# Varying a minibinder against acylphosphatase

The target was an acylphosphatase from Eubacteriales. The site comprised a helix, an adjacent beta strand and a few residues near the N terminus.

Target sequence: MPRYRMVVHGRVQGVGFRWTCLQNAKKNGLTGWVRNRADGAVELEAQGPDEAVAAFSAGIRRGNGYSFIDHIEMRSVAEKPSESAFHVLY

Starting minibinder, 69 residues: QSLFKKMKKIAEKLAELLAKSGGFFTEEQEKEYKKLMAMLMKLMREAKKQNGGNDDDVVVDMPMPPPNQ

Modelled complex:
Amino acid sequence: MPRYRMVVHGRVQGVGFRWTCLQNAKKNGLTGWVRNRADGAVELEAQGPDEAVAAFSAGIRRGNGYSFIDHIEMRSVAEKPSESAFHVLY
Amino acid sequence: QSLFKKMKKIAEKLAELLAKSGGFFTEEQEKEYKKLMAMLMKLMREAKKQNGGNDDDVVVDMPMPPPNQ
Repeated sequence: MPRYRMVVHGRVQGVGFRWTCLQNAKKNGLTGWVRNRADGAVELEAQGPDEAVAAFSAGIRRGNGYSFIDHIEMRSVAEKPSESAFHVLY
Repeated sequence: QSLFKKMKKIAEKLAELLAKSGGFFTEEQEKEYKKLMAMLMKLMREAKKQNGGNDDDVVVDMPMPPPNQ
């Protein structure tokens, strides 16, 4: 399964964005994690078929009415084949 | 080379789509966004393979549309 690291910049902390990430990941059958960064960004890893990760990306850009994405940095990373869930980390 | 040109072209199309949407994708725009994103992701993996796994920092800068659209 392909795996991607994403760093989401914008108004993304304190606005329910990680919950939005979790809901979109569950909807699209993805595994991975999401957490706040000290610099105000949100970082995540999402693993699943490219089409499912693309749908996840569309969902988090649609957002929740409170978040605002300025830009996203994205790269391919090594798979974790034994991963079975998507988690919010602290 | 030509792989990075393809990635840049797709990133430009994504930026155009985001600008036209005004923050709300139509059903057709969302399908196009997902298609372009999936193509870009495949190219990112291919670029990583060509560089022996050293292509960790391919940054795709995908801005949001202006807030007043």

All structures and binding effects here were inferred by computation, not observed.

The binder's second helix lay against the target helix spanning Asp50 to Arg62, while its short strand and tail approached the target strand spanning Phe68 to Ser76. Each step changed the best binder so far, called the incumbent, and was compared with it.

## Step 1. p.Pro63Thr/p.Met64Ile

Binder Pro63 grazed target Arg61 and Asp70, while Met64 rested on target Phe68. The pair was expected to leave the complex about as stable, and was not kept. Thr63 and Ile64 made only faint contacts, suggesting that the original packing on Phe68 was dispensable.

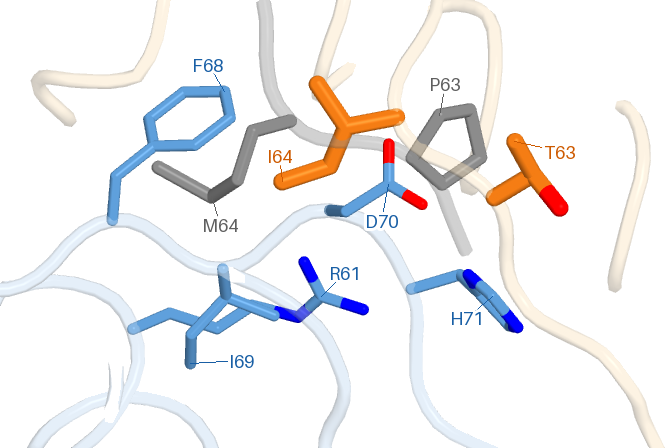
p.Pro63Thr/p.Met64Ile near target Arg61, Phe68 and Asp70, with old side chains gray, new ones orange and target residues blue. Each close-up shows one of several predicted models, with close polar atoms joined by dashes; some don't hold up in repeat predictions, and the text doesn't count them.

## Step 2. p.Tyr33Gln/p.Met62Leu

Binder Tyr33 lay against target Ser57, Ala58 and Arg61, hydrogen bonding to the serine and arginine; Met62 only skimmed the target. Carrying both changes, the binder was predicted to attach less firmly, and the incumbent stayed. Gln33 retained only the Ala58 contact. Leu62 gained packing and backbone pairing with target Ile72, so the missing aromatic ring was the likelier cause.

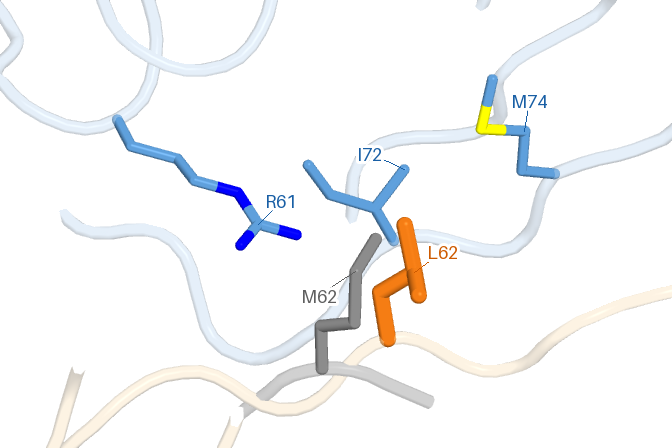
p.Met62Leu beside target Arg61, Ile72 and Met74.

## Step 3. p.Met62Val

Binder Met62, in the strand, brushed target Arg61, Asp70 and His71. The valine variant bound about the same in the prediction and was set aside. Valine generally suits strands, but here it added only a glancing contact with target Ile72.

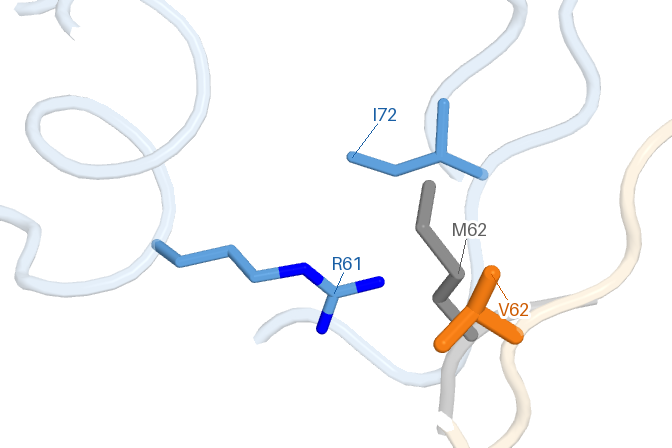
p.Met62Val near target Arg61 and Ile72.

## Step 4. p.Lys34Ile

Binder Lys34, in the second helix, leaned on target Ala54 and Ala55. Introduced into the incumbent, isoleucine produced no net change in computed binding and was not adopted. It covered the same alanines, apparently doing what the lysine's hydrocarbon stem had done.

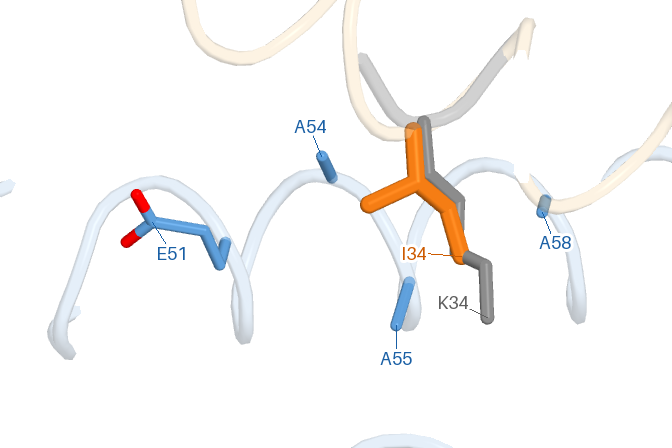
p.Lys34Ile with target Glu51, Ala54, Ala55 and Ala58.

## Step 5. p.Arg45Ala/p.Val60Ile

Binder Arg45 touched target Pro2, hydrogen bonded to Tyr4 and formed a salt bridge with Asp50. Binder Val60 hardly reached target Ile72. The verdict was reduced predicted binding, and the pair was dropped. Ala45 had no lasting contact, a loss that probably outweighed Ile60's new backbone hydrogen bond with target Met74.

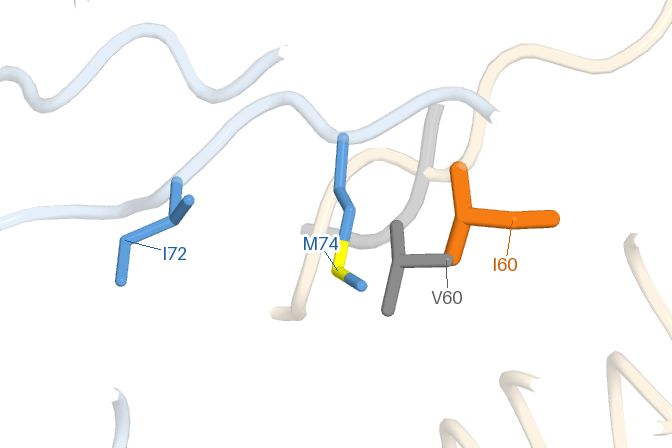
p.Val60Ile beside target Ile72 and Met74.

## Step 6. p.Val58Ile

Binder Val58, in the loop before the strand, grazed target Met74. The variant was modelled as roughly as good a binder as the incumbent, which remained. Ile58 reached target Glu73, but hydrocarbon against a charged side chain presumably offered little.

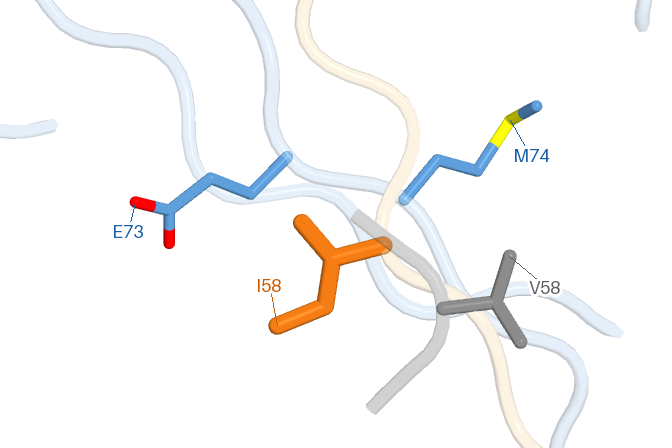
p.Val58Ile near target Glu73 and Met74.

## Step 7. p.Glu30Val/p.Met41Lys

Binder Glu30 touched target Ala58 and formed a salt bridge with Arg62. Farther along the helix, binder Met41 nestled among target Tyr4, Asp50, Val53, Ala54 and Met74. These changes were expected to weaken the complex greatly and were discarded. The variant could not be placed reliably on the target. Burying a charge in a largely nonpolar patch was a plausible cause, though losing the salt bridge may also have mattered.

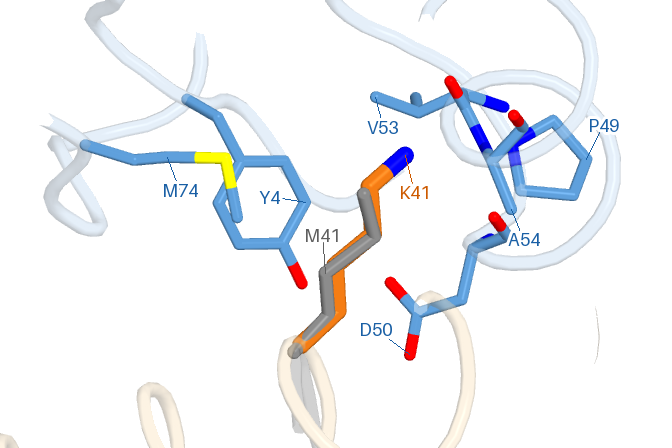
p.Met41Lys, laid onto the earlier design's pose, among target Tyr4, Asp50, Val53, Ala54 and Met74.

## Step 8. p.Lys42His

Binder Lys42, in the second helix, only just reached target Asp50. Carrying histidine, the binder was predicted to attach about as firmly, so lysine stayed. His42 was similarly peripheral, which probably explained the tolerance.

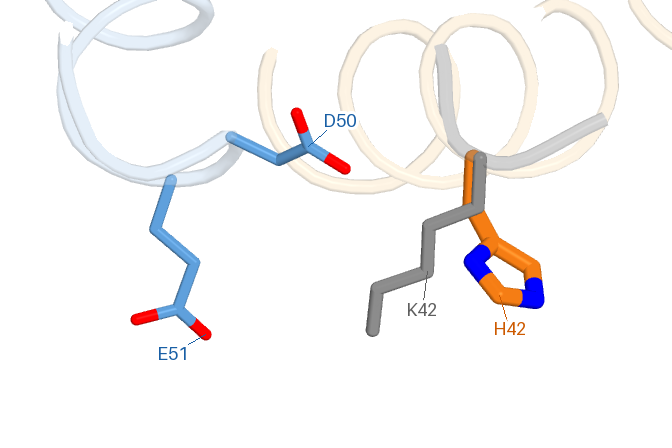
p.Lys42His near target Asp50 and Glu51.

## Step 9. p.Pro65Ala

Binder Pro65, in the tail, brushed target Phe68. The alanine variant bound better in the prediction and became the incumbent. Ala65 settled against Phe68, and binder Val59 against target Arg75. Target Arg61 exchanged its contacts with binder Tyr33 for packing with Phe25 and a hydrogen bond to the Gly23 backbone. Removing proline's rigid ring may have let the chain fit more closely.

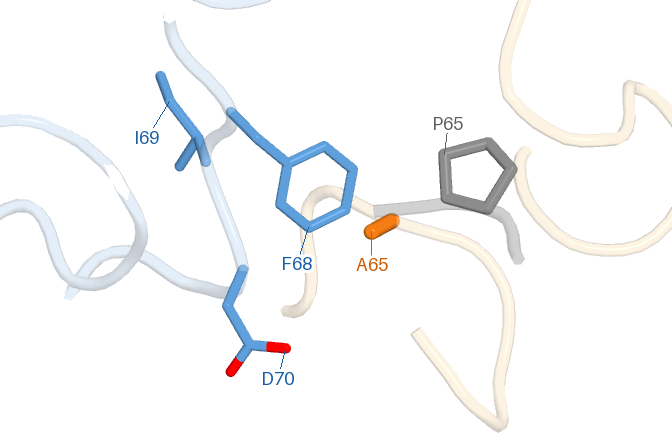
p.Pro65Ala beside target Phe68, Ile69 and Asp70.

## Step 10. p.Val59Leu

Binder Val59, just before the strand, rested on target Arg75. Placed in the incumbent, leucine produced no appreciable change in computed binding and was not kept. Leu59 also reached target Glu73, and binder Ala38 met target Asp50, but binder Met41 left target Ala54. These shifts may have cancelled out.

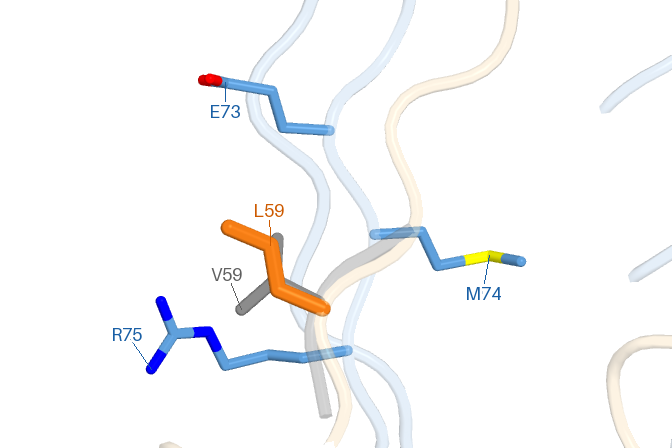
p.Val59Leu with target Glu73, Met74 and Arg75.

## Step 11. p.Tyr33Ile

Binder Tyr33 now covered target Ser57 and Ala58, hydrogen bonding to the serine. The verdict on isoleucine was sharply reduced predicted binding, so tyrosine stayed. Ile33 made no persistent contact, binder Gly23 and Phe25 lost target Arg61, and binder Glu30 lost target Ala58. The shorter, branched side chain apparently could not support this end of the interface.

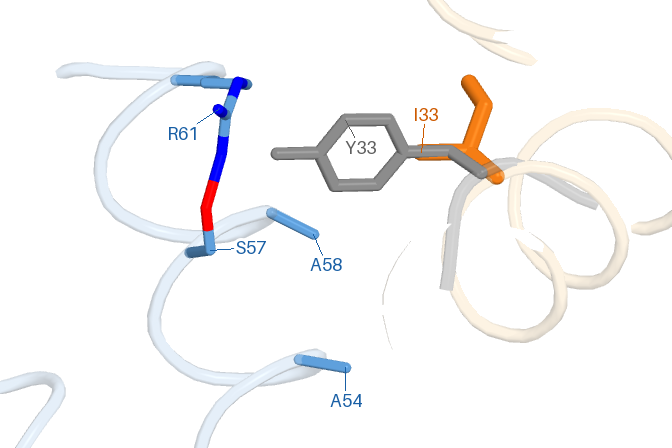
p.Tyr33Ile near target Ala54, Ser57, Ala58 and Arg61.

## Step 12. p.Met44Gln/p.Val58Glu

Binder Met44, late in the second helix, lay on target Met74 and Arg75; binder Val58 skimmed the same stretch. The variant was modelled as a worse binder than the incumbent and was dropped. Gln44 added hydrogen bonds to the target backbone at Met74 and Ser76, but Glu58 had no stable partner and binder Met37 lost Met74. The new bonds perhaps failed to repay the cost of stripping water from glutamine, though neither change was tested alone.

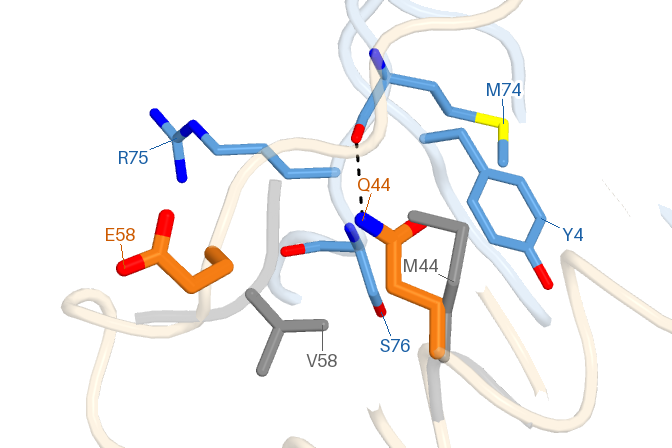
p.Met44Gln/p.Val58Glu with target Tyr4, Met74, Arg75 and Ser76.

## Step 13. p.Asp61Met

Binder Asp61, in the strand, sat near the likewise negative target Glu73. Methionine was expected to leave the complex essentially unchanged in strength and was not adopted. Met61 removed the like-charge pairing and leaned on target His71; the contacts did not explain why no gain followed.

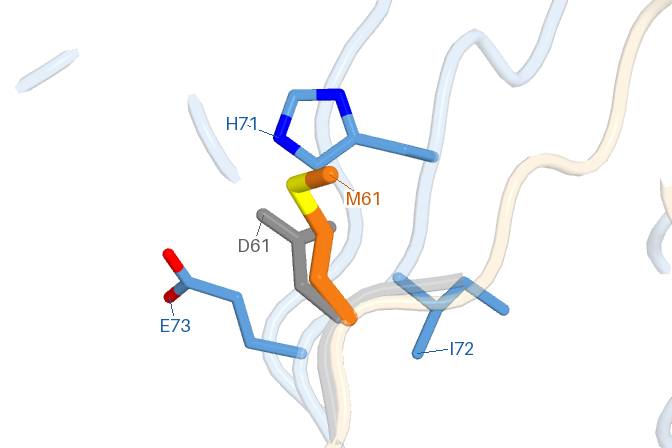
p.Asp61Met beside target His71, Ile72 and Glu73.

## Step 14. p.Lys34Ile/p.Met62Val

Binder Lys34 touched target Ala54, Ala55 and Ala58. Binder Met62 by now paired with the backbone of target Ile72 and packed against Ile72 and Met74. Carrying both changes, the binder was predicted to attach more firmly and became the incumbent. Ile34 kept the alanines and Val62 kept Ile72. Binder Ala38 gained target Asp50 and Glu51, while binder Ala65 formed a backbone hydrogen bond with target Asp70.

Each change had been neutral alone in the starting design, so the benefit may have required their combination, the earlier p.Pro65Ala, or both.

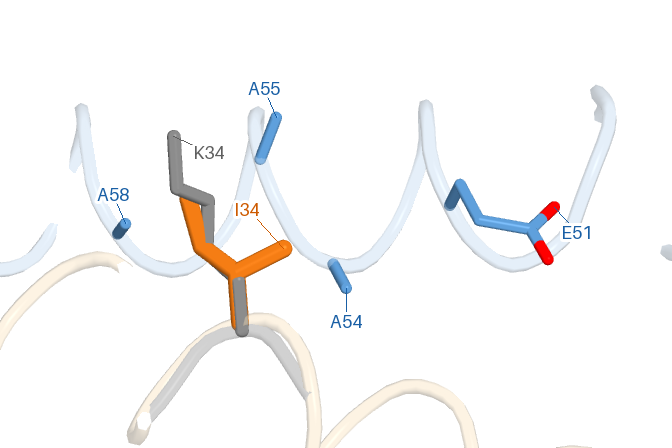
p.Lys34Ile beside target Glu51, Ala54, Ala55 and Ala58.

## Step 15. p.Met39Lys

Binder Met39, in the second helix, had no lasting contact with the target. The lysine variant bound about the same in the prediction and was set aside. Lys39 also stayed clear, probably sparing its charge from burial.

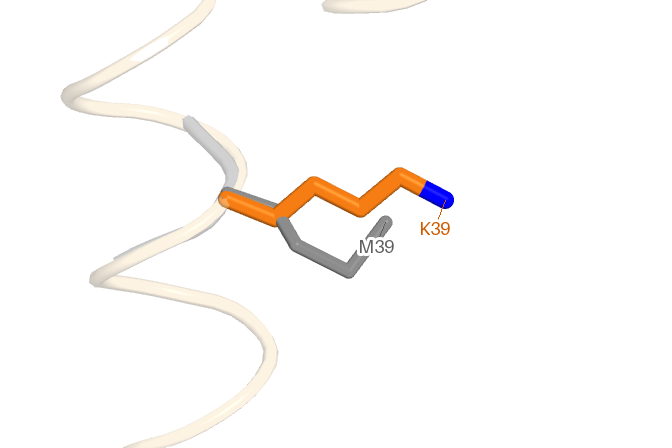
p.Met39Lys, with no target residue near enough to draw.

## Step 16. p.Ala38Thr/p.Met44Val

Binder Ala38 rested on target Asp50 and Glu51, and binder Met44 on target Met74 and Arg75. Introduced into the incumbent, the pair produced a gain in computed binding and was carried forward. Thr38 only brushed the target helix, Val44 lay against target Arg75 and Ser76, and binder Val59 gained target Glu73. A compact nonpolar residue at position 44 may have fitted the target strand better, but the two contributions were not separated.

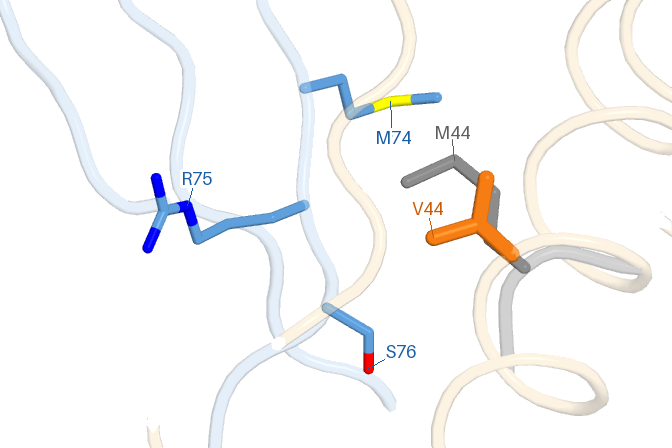
p.Met44Val near target Met74, Arg75 and Ser76.

## Step 17. p.Phe25Leu/p.Met41Leu

Binder Phe25, in the loop before the second helix, leaned on target Arg61; binder Met41 filled the patch around target Tyr4 and Val53. The verdict was greatly reduced predicted binding, and the incumbent stayed. Leu41 kept methionine's partners, whereas Leu25 disengaged. Target Arg61 traded the backbones of binder Gly23 and Met64 for Tyr33 and the Val62 backbone, and Val62 stopped packing against target Ile72. Losing the aromatic ring beside arginine was a plausible cause, although a poorer fit of branched Leu41 could not be excluded.

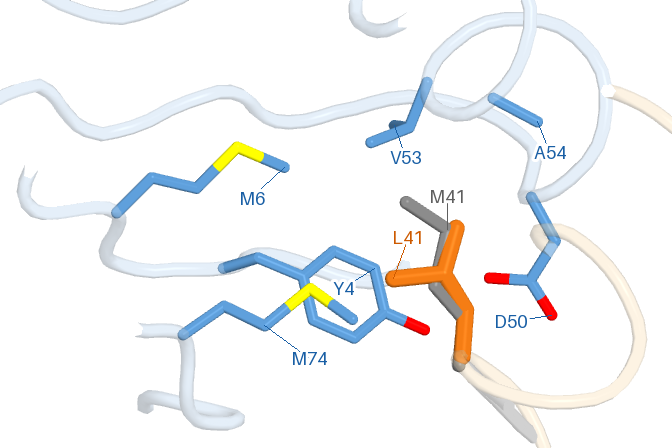
p.Met41Leu among target Tyr4, Met6, Asp50, Val53, Ala54 and Met74.

## Step 18. p.Tyr33Phe

Binder Tyr33 still covered target Ser57 and Ala58 and hydrogen bonded to Ser57. The variant was modelled as about as good a binder as the incumbent, which remained. Phe33 lost the bond but kept the packing and reached target Arg61, while binder Met37 lost target Met74. Together with the glutamine and isoleucine results, this suggested that the ring mattered more than its hydroxyl.

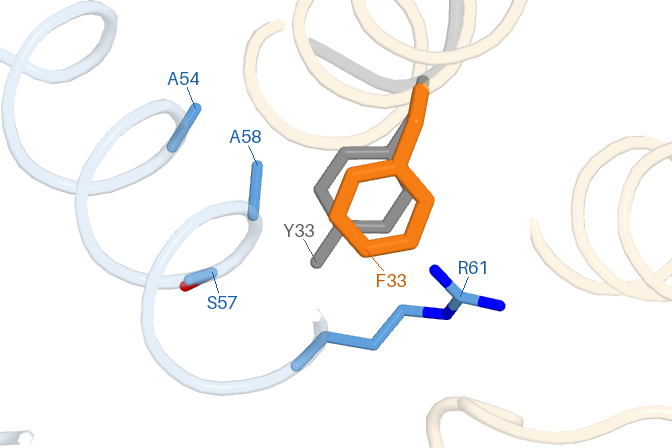
p.Tyr33Phe beside target Ala54, Ser57, Ala58 and Arg61.

## The resulting design

The overall best came from step 16 and carried p.Lys34Ile/p.Ala38Thr/p.Met44Val/p.Met62Val/p.Pro65Ala. It was predicted to bind far better than the start, with a confidently modelled interface.

Final sequence: QSLFKKMKKIAEKLAELLAKSGGFFTEEQEKEYIKLMTMLMKLVREAKKQNGGNDDDVVVDVPMAPPNQ

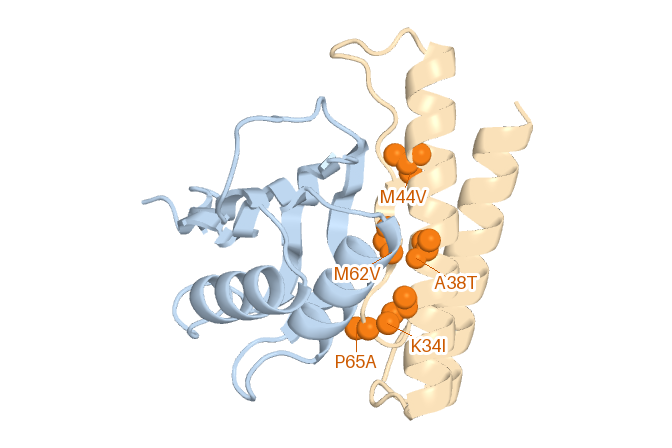
The final complex, with the target pale blue, the binder pale orange and side chains differing from the start as orange spheres.

## What the predictions favored

Along the binder's helix, the predictions favored an aromatic ring at position 33 over target Ser57 and Ala58, and methionine at 41 among target Tyr4, Val53 and Met74. Nonpolar binder residues Ile34, Met37 and Val44 extended this face. Salt bridges flanked it, from binder Glu30 to target Arg62 and from binder Arg45 to target Asp50, though neither was tested alone.

Outside the helix, they favored phenylalanine at binder position 25 against target Arg61, and alanine over proline at 65. Binder Val60, Val62 and Ala65 paired backbone to backbone with target Met74, Ile72 and Asp70, respectively.

The clearest thing to avoid was losing the ring at position 33. Paired changes also argued, less directly, against lysine or leucine at 41, leucine at 25, glutamine at 44 and alanine at 45.